What makes a nanobody fit the glycosyltransferase family A protein from Kovacikia minuta

The target is a glycosyltransferase family A protein from Kovacikia minuta, and the sequence below may be one domain of it.

Target sequence: MPKSVPSPISLIVTVYNRAAYLPLTLDRILAQTQPNFELLIWDDGSTDNSLQIAQSYAFTDDRIRVISAPHQGISLSLKSAIALHLLSLPRLGR

Starting nanobody (VHH): QVQLVESGGGSVQAGGSLRLSCVASGDTFRISMTGWFRQAPGKEREGVAALATSDGNTYYADSVKGRFTVSLDNAKNTVYLQMNSLKPEDTALYYCAAGRSDDFISVSASSMSYWGQGTQVTVSA

Co-folded model of the target and the binder:
Amino acid sequence: MPKSVPSPISLIVTVYNRAAYLPLTLDRILAQTQPNFELLIWDDGSTDNSLQIAQSYAFTDDRIRVISAPHQGISLSLKSAIALHLLSLPRLGR
Amino acid sequence: QVQLVESGGGSVQAGGSLRLSCVASGDTFRISMTGWFRQAPGKEREGVAALATSDGNTYYADSVKGRFTVSLDNAKNTVYLQMNSLKPEDTALYYCAAGRSDDFISVSASSMSYWGQGTQVTVSA
């Protein structure tokens, strides 16, 4: 029995113009045996189908949320996503 | 603020078609996302079809792709769900929902701020 302290896993994925790879990443996350997680997908202003793919996953899985923002680069996007995630952790279940 | 009223539900034989309408009243229906969700007795509510007005894309549950079409008439503040080739498993209470741009931009149920009362669709074999 995979038994440990039940902790929700909070996951952040930033994406910019990676439509070809995003489904692989998301499928791996969804295949994890830890079912109690939240996933924030931060789209950094993609111009390919990245946002559309992220939305398709979120439409069928309420653990997934999507933010799309103007392009600012991976480092700033990750900082922004982490900051949003930290501020929202206790309040996301509201 | 925003009120959503569904219509167009009813009973139909398998293979038939129905068109659901959802009329929005109030101010902000068209600004970010709208969609249709359904709940059959004893089952969880599931997304059926959604339209994100910000990028103009539509999203569908796999079980309805190719059979259902969501569309929006901004002039009438009305969202439609055209349901073709209906199957008994499509029997459910269908809800219209809408979300504002100041939430997360996901088309999921948790992003929807306004909900209609639902309209029943029954598909007999």

Residues are numbered sequentially along each chain as shown. Every structure and every gain or loss in binding described here was computed by a model judging predicted interfaces; nothing was measured at the bench.

1. The first mutant carried S108F+A109H, two neighbouring edits in CDR3, the long third loop of the nanobody. The S108F+A109H form of the binder was predicted to grip the target less tightly. The starting design had no trustworthy predicted placement on the target, and neither did this mutant, so there are no contacts to compare. In side-chain terms, a small polar serine became a large aromatic phenylalanine, and a tiny alanine became a bulkier, polar histidine. One possible reading is that so much added bulk was hard to accommodate, but the two edits came together and neither can be blamed alone. Both were dropped, and the starting sequence remained the working design.

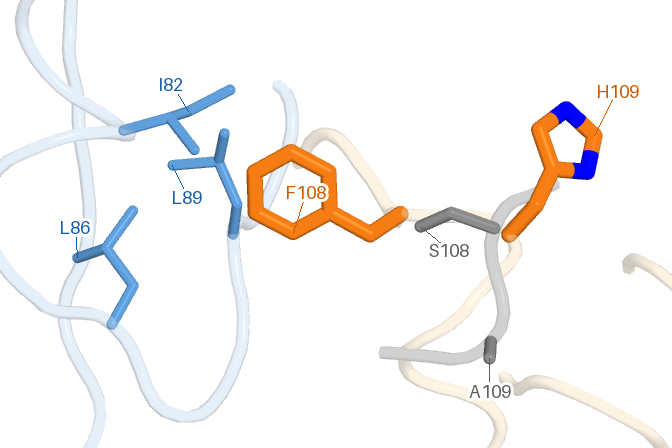
Close-up of S108F+A109H with the old binder laid onto the new pose: old side chains gray, new ones orange, and target residues I82, L86 and L89 blue. The close-ups each come from a single predicted structure, whose polar contacts are dashed; a bond that most other predictions lack is treated as absent in the text.

2. The next mutant was I105K, also in CDR3. The effect of I105K on binding was predicted to be detrimental. Isoleucine is greasy and uncharged, while lysine is long and positively charged. Again neither version had a placement firm enough to say what residue 105 touched, so the contacts can't explain the result. A plausible inference is that this position prefers a hydrophobic side chain to a charged one. The edit was not kept.

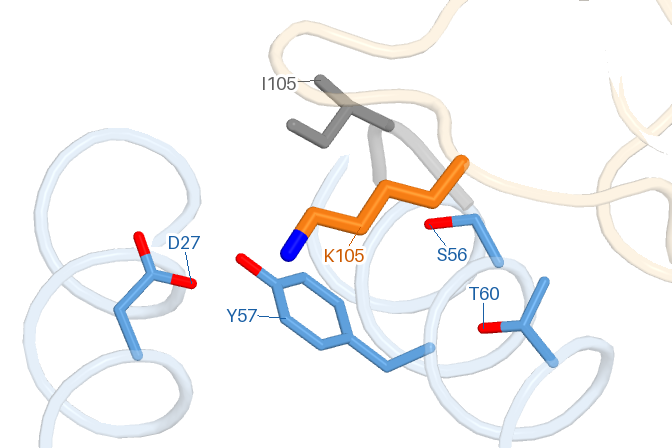
Close-up of I105K with the old binder laid onto the new pose, showing target residues D27, S56, Y57 and T60.

3. Y59S moved to CDR2, the second loop, and swapped a large aromatic residue for a very small polar one. As a result of Y59S, affinity toward the target was predicted to be lost. There was still no reliable pose on either side of the comparison. What can be said is that serine keeps a hydroxyl group but gives up the whole aromatic ring, so the loss of that surface is a reasonable suspect, though not a demonstrated one. Y59 stayed in the working design.

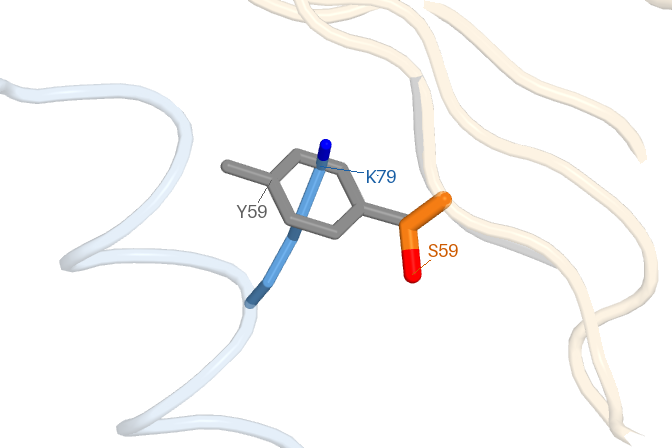
Close-up of Y59S with the old binder laid onto the new pose, showing target residue K79.

4. S108N returned to CDR3 with a modest change: one small polar side chain for a slightly larger one, ending in an amide. The sequence containing S108N was predicted to bind the target more tightly. This mutant also came with a usable pose. In it, the N108 side chain hydrogen-bonded to the target's backbone at A58, D61 and I64, and packed against A58 and D62. No such contacts can be listed for S108, because its pose was unreliable. The likely reason for the gain is that asparagine's polar amide suits a stretch of exposed target backbone, with more reach than serine has. S108N was carried forward.

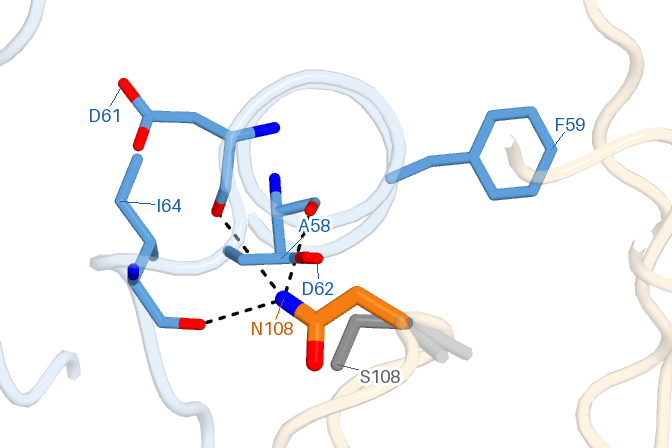
Close-up of S108N, showing target residues A58, F59, D61, D62 and I64.

5. With N108 in place, the next mutant was I105T. The I105T form of the binder was predicted to grip the target much less tightly. In the working design, the backbone of I105 hydrogen-bonded to the target's Q55 and also paired with the backbone of V66, while its side chain packed against V66, I67 and S68. The mutant had no dependable pose, so none of those contacts could be confirmed for T105. Threonine is smaller and more polar than isoleucine, so weaker hydrophobic packing is the simplest inference. I105 was retained.

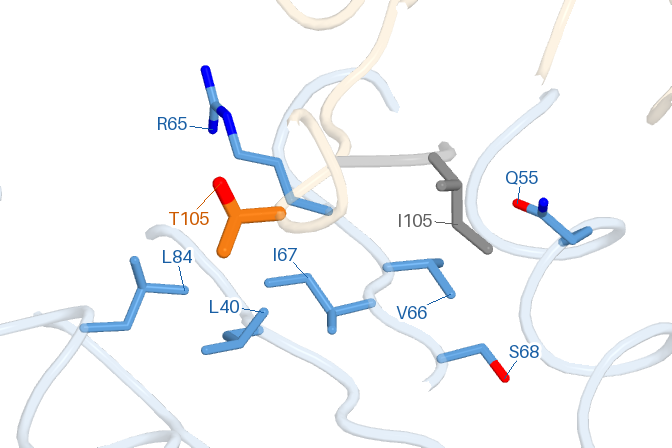
Close-up of I105T laid onto the earlier design's pose, showing target residues L40, Q55, R65, V66, I67, S68 and L84.

6. I105E tested a negative charge at the same place. The effect of I105E on binding was predicted to be strongly detrimental. The starting contacts were those just described: backbone hydrogen bonds to Q55 and V66 of the target, plus packing on V66, I67 and S68. Once more the mutant lacked a credible pose. Glutamate's charge is probably a poor match for the greasy surface of V66 and I67, much as lysine's may have been in mutant 2. I105 stayed.

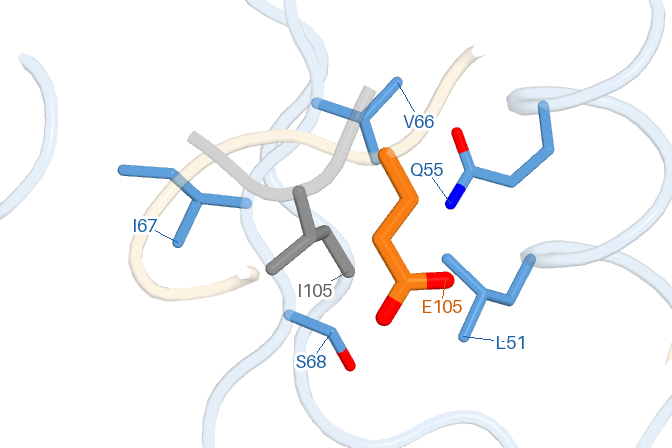
Close-up of I105E laid onto the earlier design's pose, showing target residues L51, Q55, V66, I67 and S68.

7. D55E changed an acidic residue in CDR2 to its longer cousin, keeping the negative charge. As a result of D55E, affinity toward the target was predicted to be neither gained nor lost. The binder's D55 only grazed the target's L51, and E55 did the same. With the charge unchanged and so little contact at stake, a flat result is unsurprising. The working design kept D55.

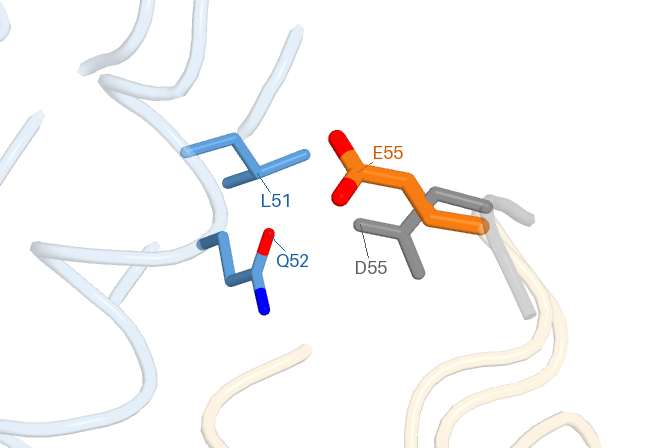
Close-up of D55E, showing target residues L51 and Q52.

8. V107P put a proline in CDR3, next to N108. The sequence containing V107P was predicted to bind the target more tightly. V107 had packed on the target's Q55 and F59 and hydrogen-bonded to Q55 through its backbone. P107 kept the packing but not that hydrogen bond. Elsewhere, the binder's Y59 gained a hydrogen bond to Q55, and I105 now packed on L51 but no longer on I67. N57 stopped packing on Q52. So the contacts were traded rather than simply added. Proline is a compact, nonpolar residue that still suits F59, and its stiffness may help hold the loop, but that is inference. V107P joined S108N in the working design.

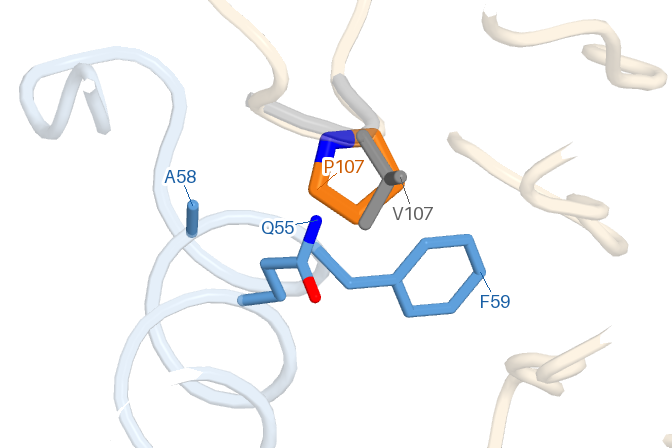
Close-up of V107P, showing target residues Q55, A58 and F59.

9. D55E was then tried again, this time alongside N108 and P107. The D55E form of the binder was predicted to grip the target just as tightly as the working design. Here the aspartate made only marginal contact with the target's Q52, and the glutamate made the same. The extra length apparently found nothing new to hold, and the charge was the same as before. D55 was left in place.

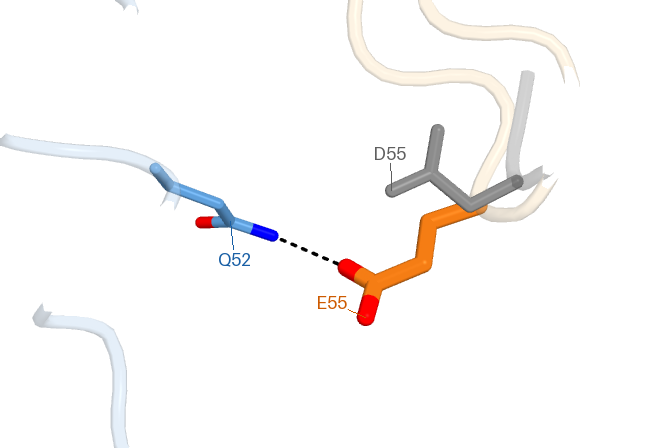
Close-up of D55E in the later working design, showing target residue Q52.

10. Y59D replaced the CDR2 tyrosine with a small, negatively charged residue. The effect of Y59D on binding was predicted to be severely detrimental. Now there was a pose to show what Y59 had been doing: it hydrogen-bonded to the target's Q55 and packed across Q55, S56 and F59. The mutant gave no reliable pose. Aspartate has no aromatic ring to cover that patch, which is the likeliest reason for the drop and also fits the earlier loss with serine. Y59 was kept.

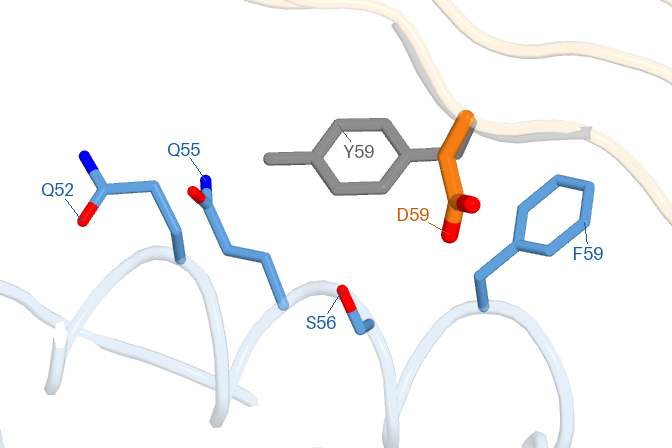
Close-up of Y59D laid onto the earlier design's pose, showing target residues Q52, Q55, S56 and F59.

11. F104Y+A109I combined two CDR3 edits, one adding a hydroxyl to an aromatic ring and the other enlarging a small nonpolar residue. As a result of F104Y+A109I, affinity toward the target was predicted to be gained. Y104 packed on the target's L40, R65, I67 and L84, exactly as F104 had. At 109, the backbone hydrogen bond to D62 was also unchanged. The new contacts were elsewhere: the binder's N57 packed on Q52, and S110 hydrogen-bonded to D62. Those may account for some of the gain, but the pair was never split, so the credit can't be assigned to either edit. Both were carried forward with P107 and N108.

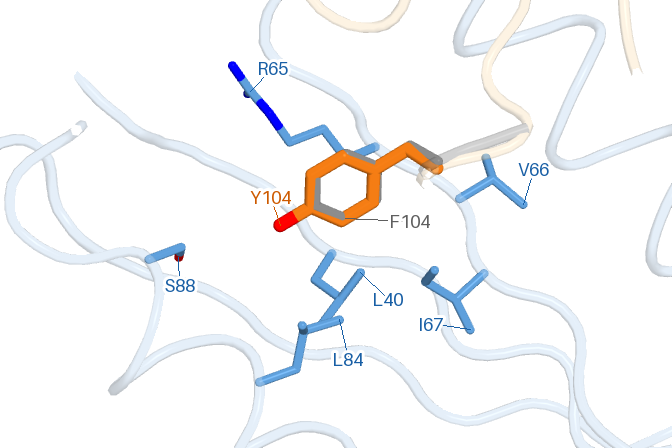
Close-up of F104Y from the F104Y+A109I mutant, showing target residues L40, R65, V66, I67, L84 and S88.

12. M33Y changed a residue in CDR1, the first loop, from a flexible nonpolar side chain to a bulkier aromatic one. The sequence containing M33Y was predicted to bind the target far more loosely. M33 had only brushed the target's Q55, whereas Y33 hydrogen-bonded to it. In exchange, N57 lost its packing on Q52, and N108 lost its hydrogen bond to the backbone of D61. The larger tyrosine may have disturbed its neighbours, though the lost contacts look modest beside so large a drop. M33 stayed.

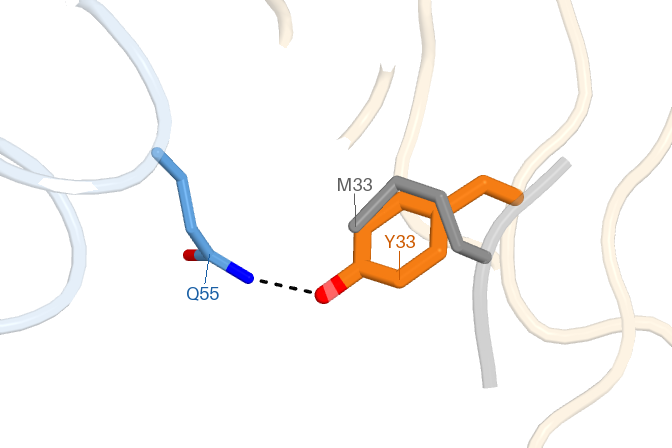
Close-up of M33Y, showing target residue Q55.

13. R30S+D103I paired a CDR1 edit with a CDR3 edit, removing one positive and one negative charge. The R30S+D103I form of the binder was predicted to grip the target less tightly. Position 30 had no lasting contact with the target before or after. D103 had been at the fringe of I67, while I103 packed on both I67 and L84. On contacts alone that looks like an improvement, so they don't explain the loss, and the two edits weren't separated. Neither was kept.

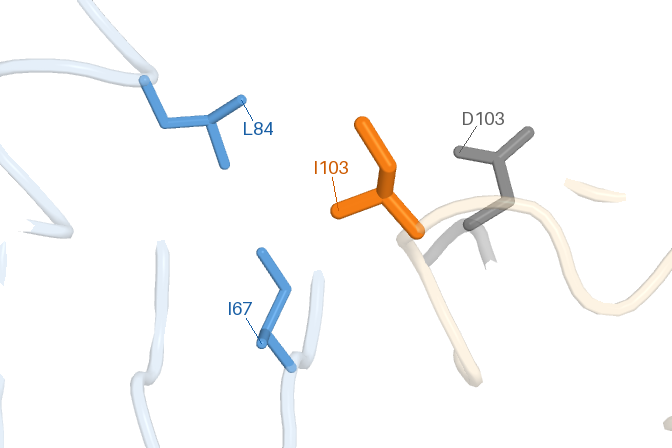
Close-up of D103I from the R30S+D103I mutant, showing target residues I67 and L84.

14. S101P placed a proline near the beginning of CDR3. The effect of S101P on binding was predicted to be detrimental. Neither S101 nor P101 held any consistent contact with the target, so the interface itself offers no explanation. An indirect effect on the loop's shape is possible, since proline is stiffer than serine, but nothing here confirms it. S101 remained.

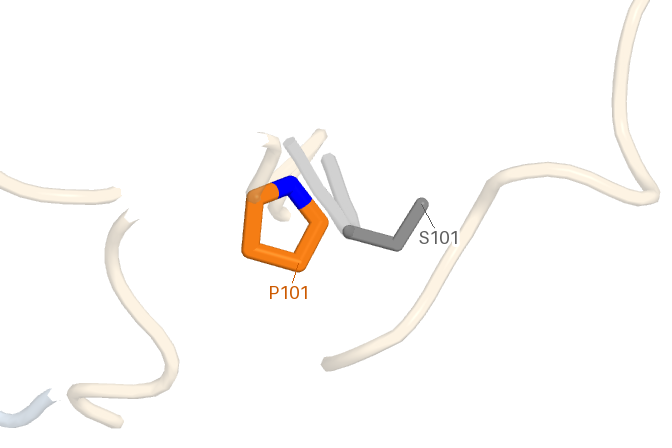
Close-up of S101P with the old binder laid onto the new pose; no target residue is close enough to be drawn.

15. M33Y+I105T brought together two edits already seen singly. As a result of M33Y+I105T, a large part of the affinity toward the target was predicted to be lost. Y33 again hydrogen-bonded to the target's Q55. T105 kept the backbone hydrogen bonds to Q55 and V66, added a side-chain hydrogen bond to Q55, and packed on V66 and I67, but lost the packing on L51. N57 also let go of Q52. Extra polar contacts evidently didn't compensate in the model, perhaps because threonine offers less greasy surface than isoleucine. The pair was dropped.

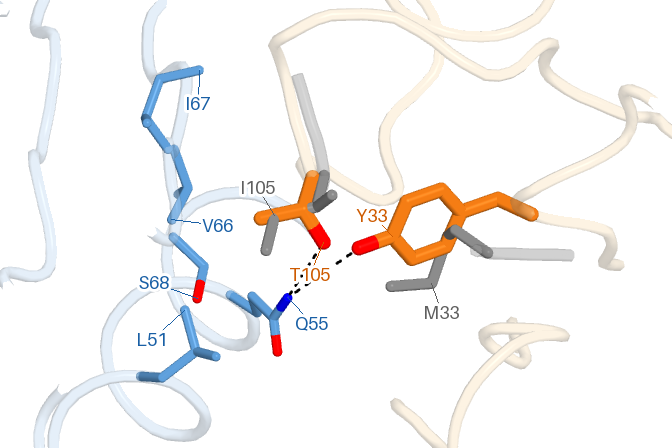
Close-up of M33Y+I105T, showing target residues L51, Q55, V66, I67 and S68.

16. G99K put a long, positively charged side chain where CDR3 had a glycine, which has no side chain at all. The sequence containing G99K was predicted to bind the target far more loosely. Residue 99 had no stable contact with the target in either version, and the one listed change was a gain, with I105 now also packing on Q55. The contacts therefore don't explain the drop. The added size and charge may be poorly tolerated within the binder itself, but that is a guess. G99 was retained.

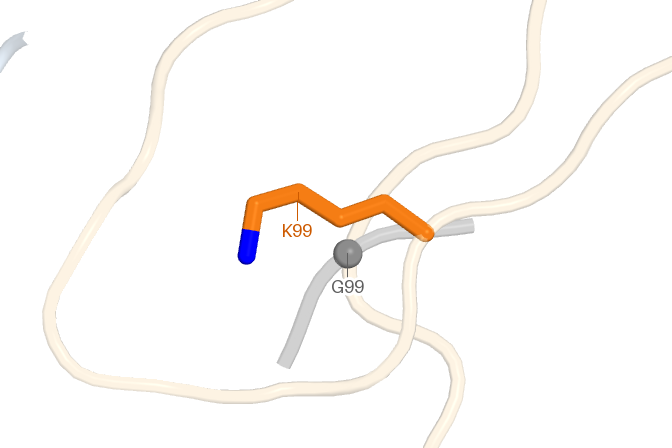
Close-up of G99K; no target residue is close enough to be drawn.

The best design overall was therefore the mutant from paragraph 11, carrying F104Y+V107P+S108N+A109I relative to the start. It was predicted to bind far better than the starting nanobody, with moderate confidence in its interface.

Final sequence: QVQLVESGGGSVQAGGSLRLSCVASGDTFRISMTGWFRQAPGKEREGVAALATSDGNTYYADSVKGRFTVSLDNAKNTVYLQMNSLKPEDTALYYCAAGRSDDYISPNISSMSYWGQGTQVTVSA

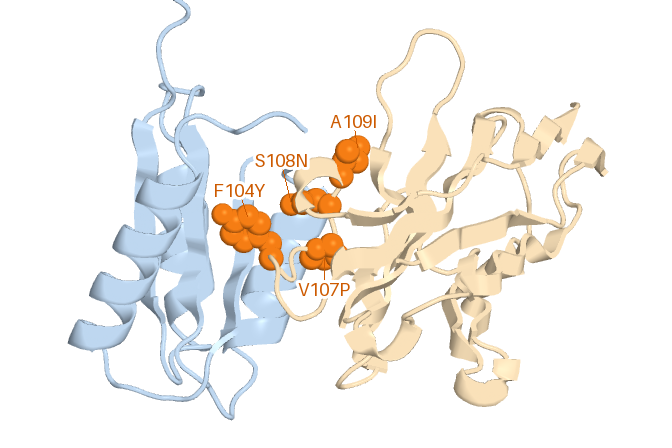
The whole final complex, with the target pale blue, the binder pale orange, and the side chains that differ from the start shown as orange spheres.

So what does this target want from a binder? The predictions favor a CDR3 loop that lies along the target's 64–68 stretch and reaches the nearby helix, with CDR2 supporting it.

Position 105 should stay hydrophobic: isoleucine packs on L51 and V66, and lysine, glutamate and threonine all fared worse, although threonine's second test also included M33Y. Position 59 wants a large aromatic that can cover Q52, Q55, S56 and F59; serine and aspartate both lost ground. Position 108 suits asparagine, whose side chain reaches the backbone of A58, D61 and I64. Phenylalanine there did worse, but only alongside A109H. Proline at 107 was favored on its own, packing on Q55 and F59.

Tyrosine at 104 and isoleucine at 109 are good choices as a pair, with their separate shares unknown. The unedited S106 and S110 also look worth keeping, since S106 hydrogen-bonds to V66 and S110 to D62 and R65.

Avoid tyrosine at 33, even though it gains a hydrogen bond, and avoid lysine at 99 and proline at 101, even though neither site touches the target. D55 can become glutamate without a predicted cost or benefit. More broadly, an added contact was no guarantee of a better prediction here, so judge an edit by what happens to the whole interface.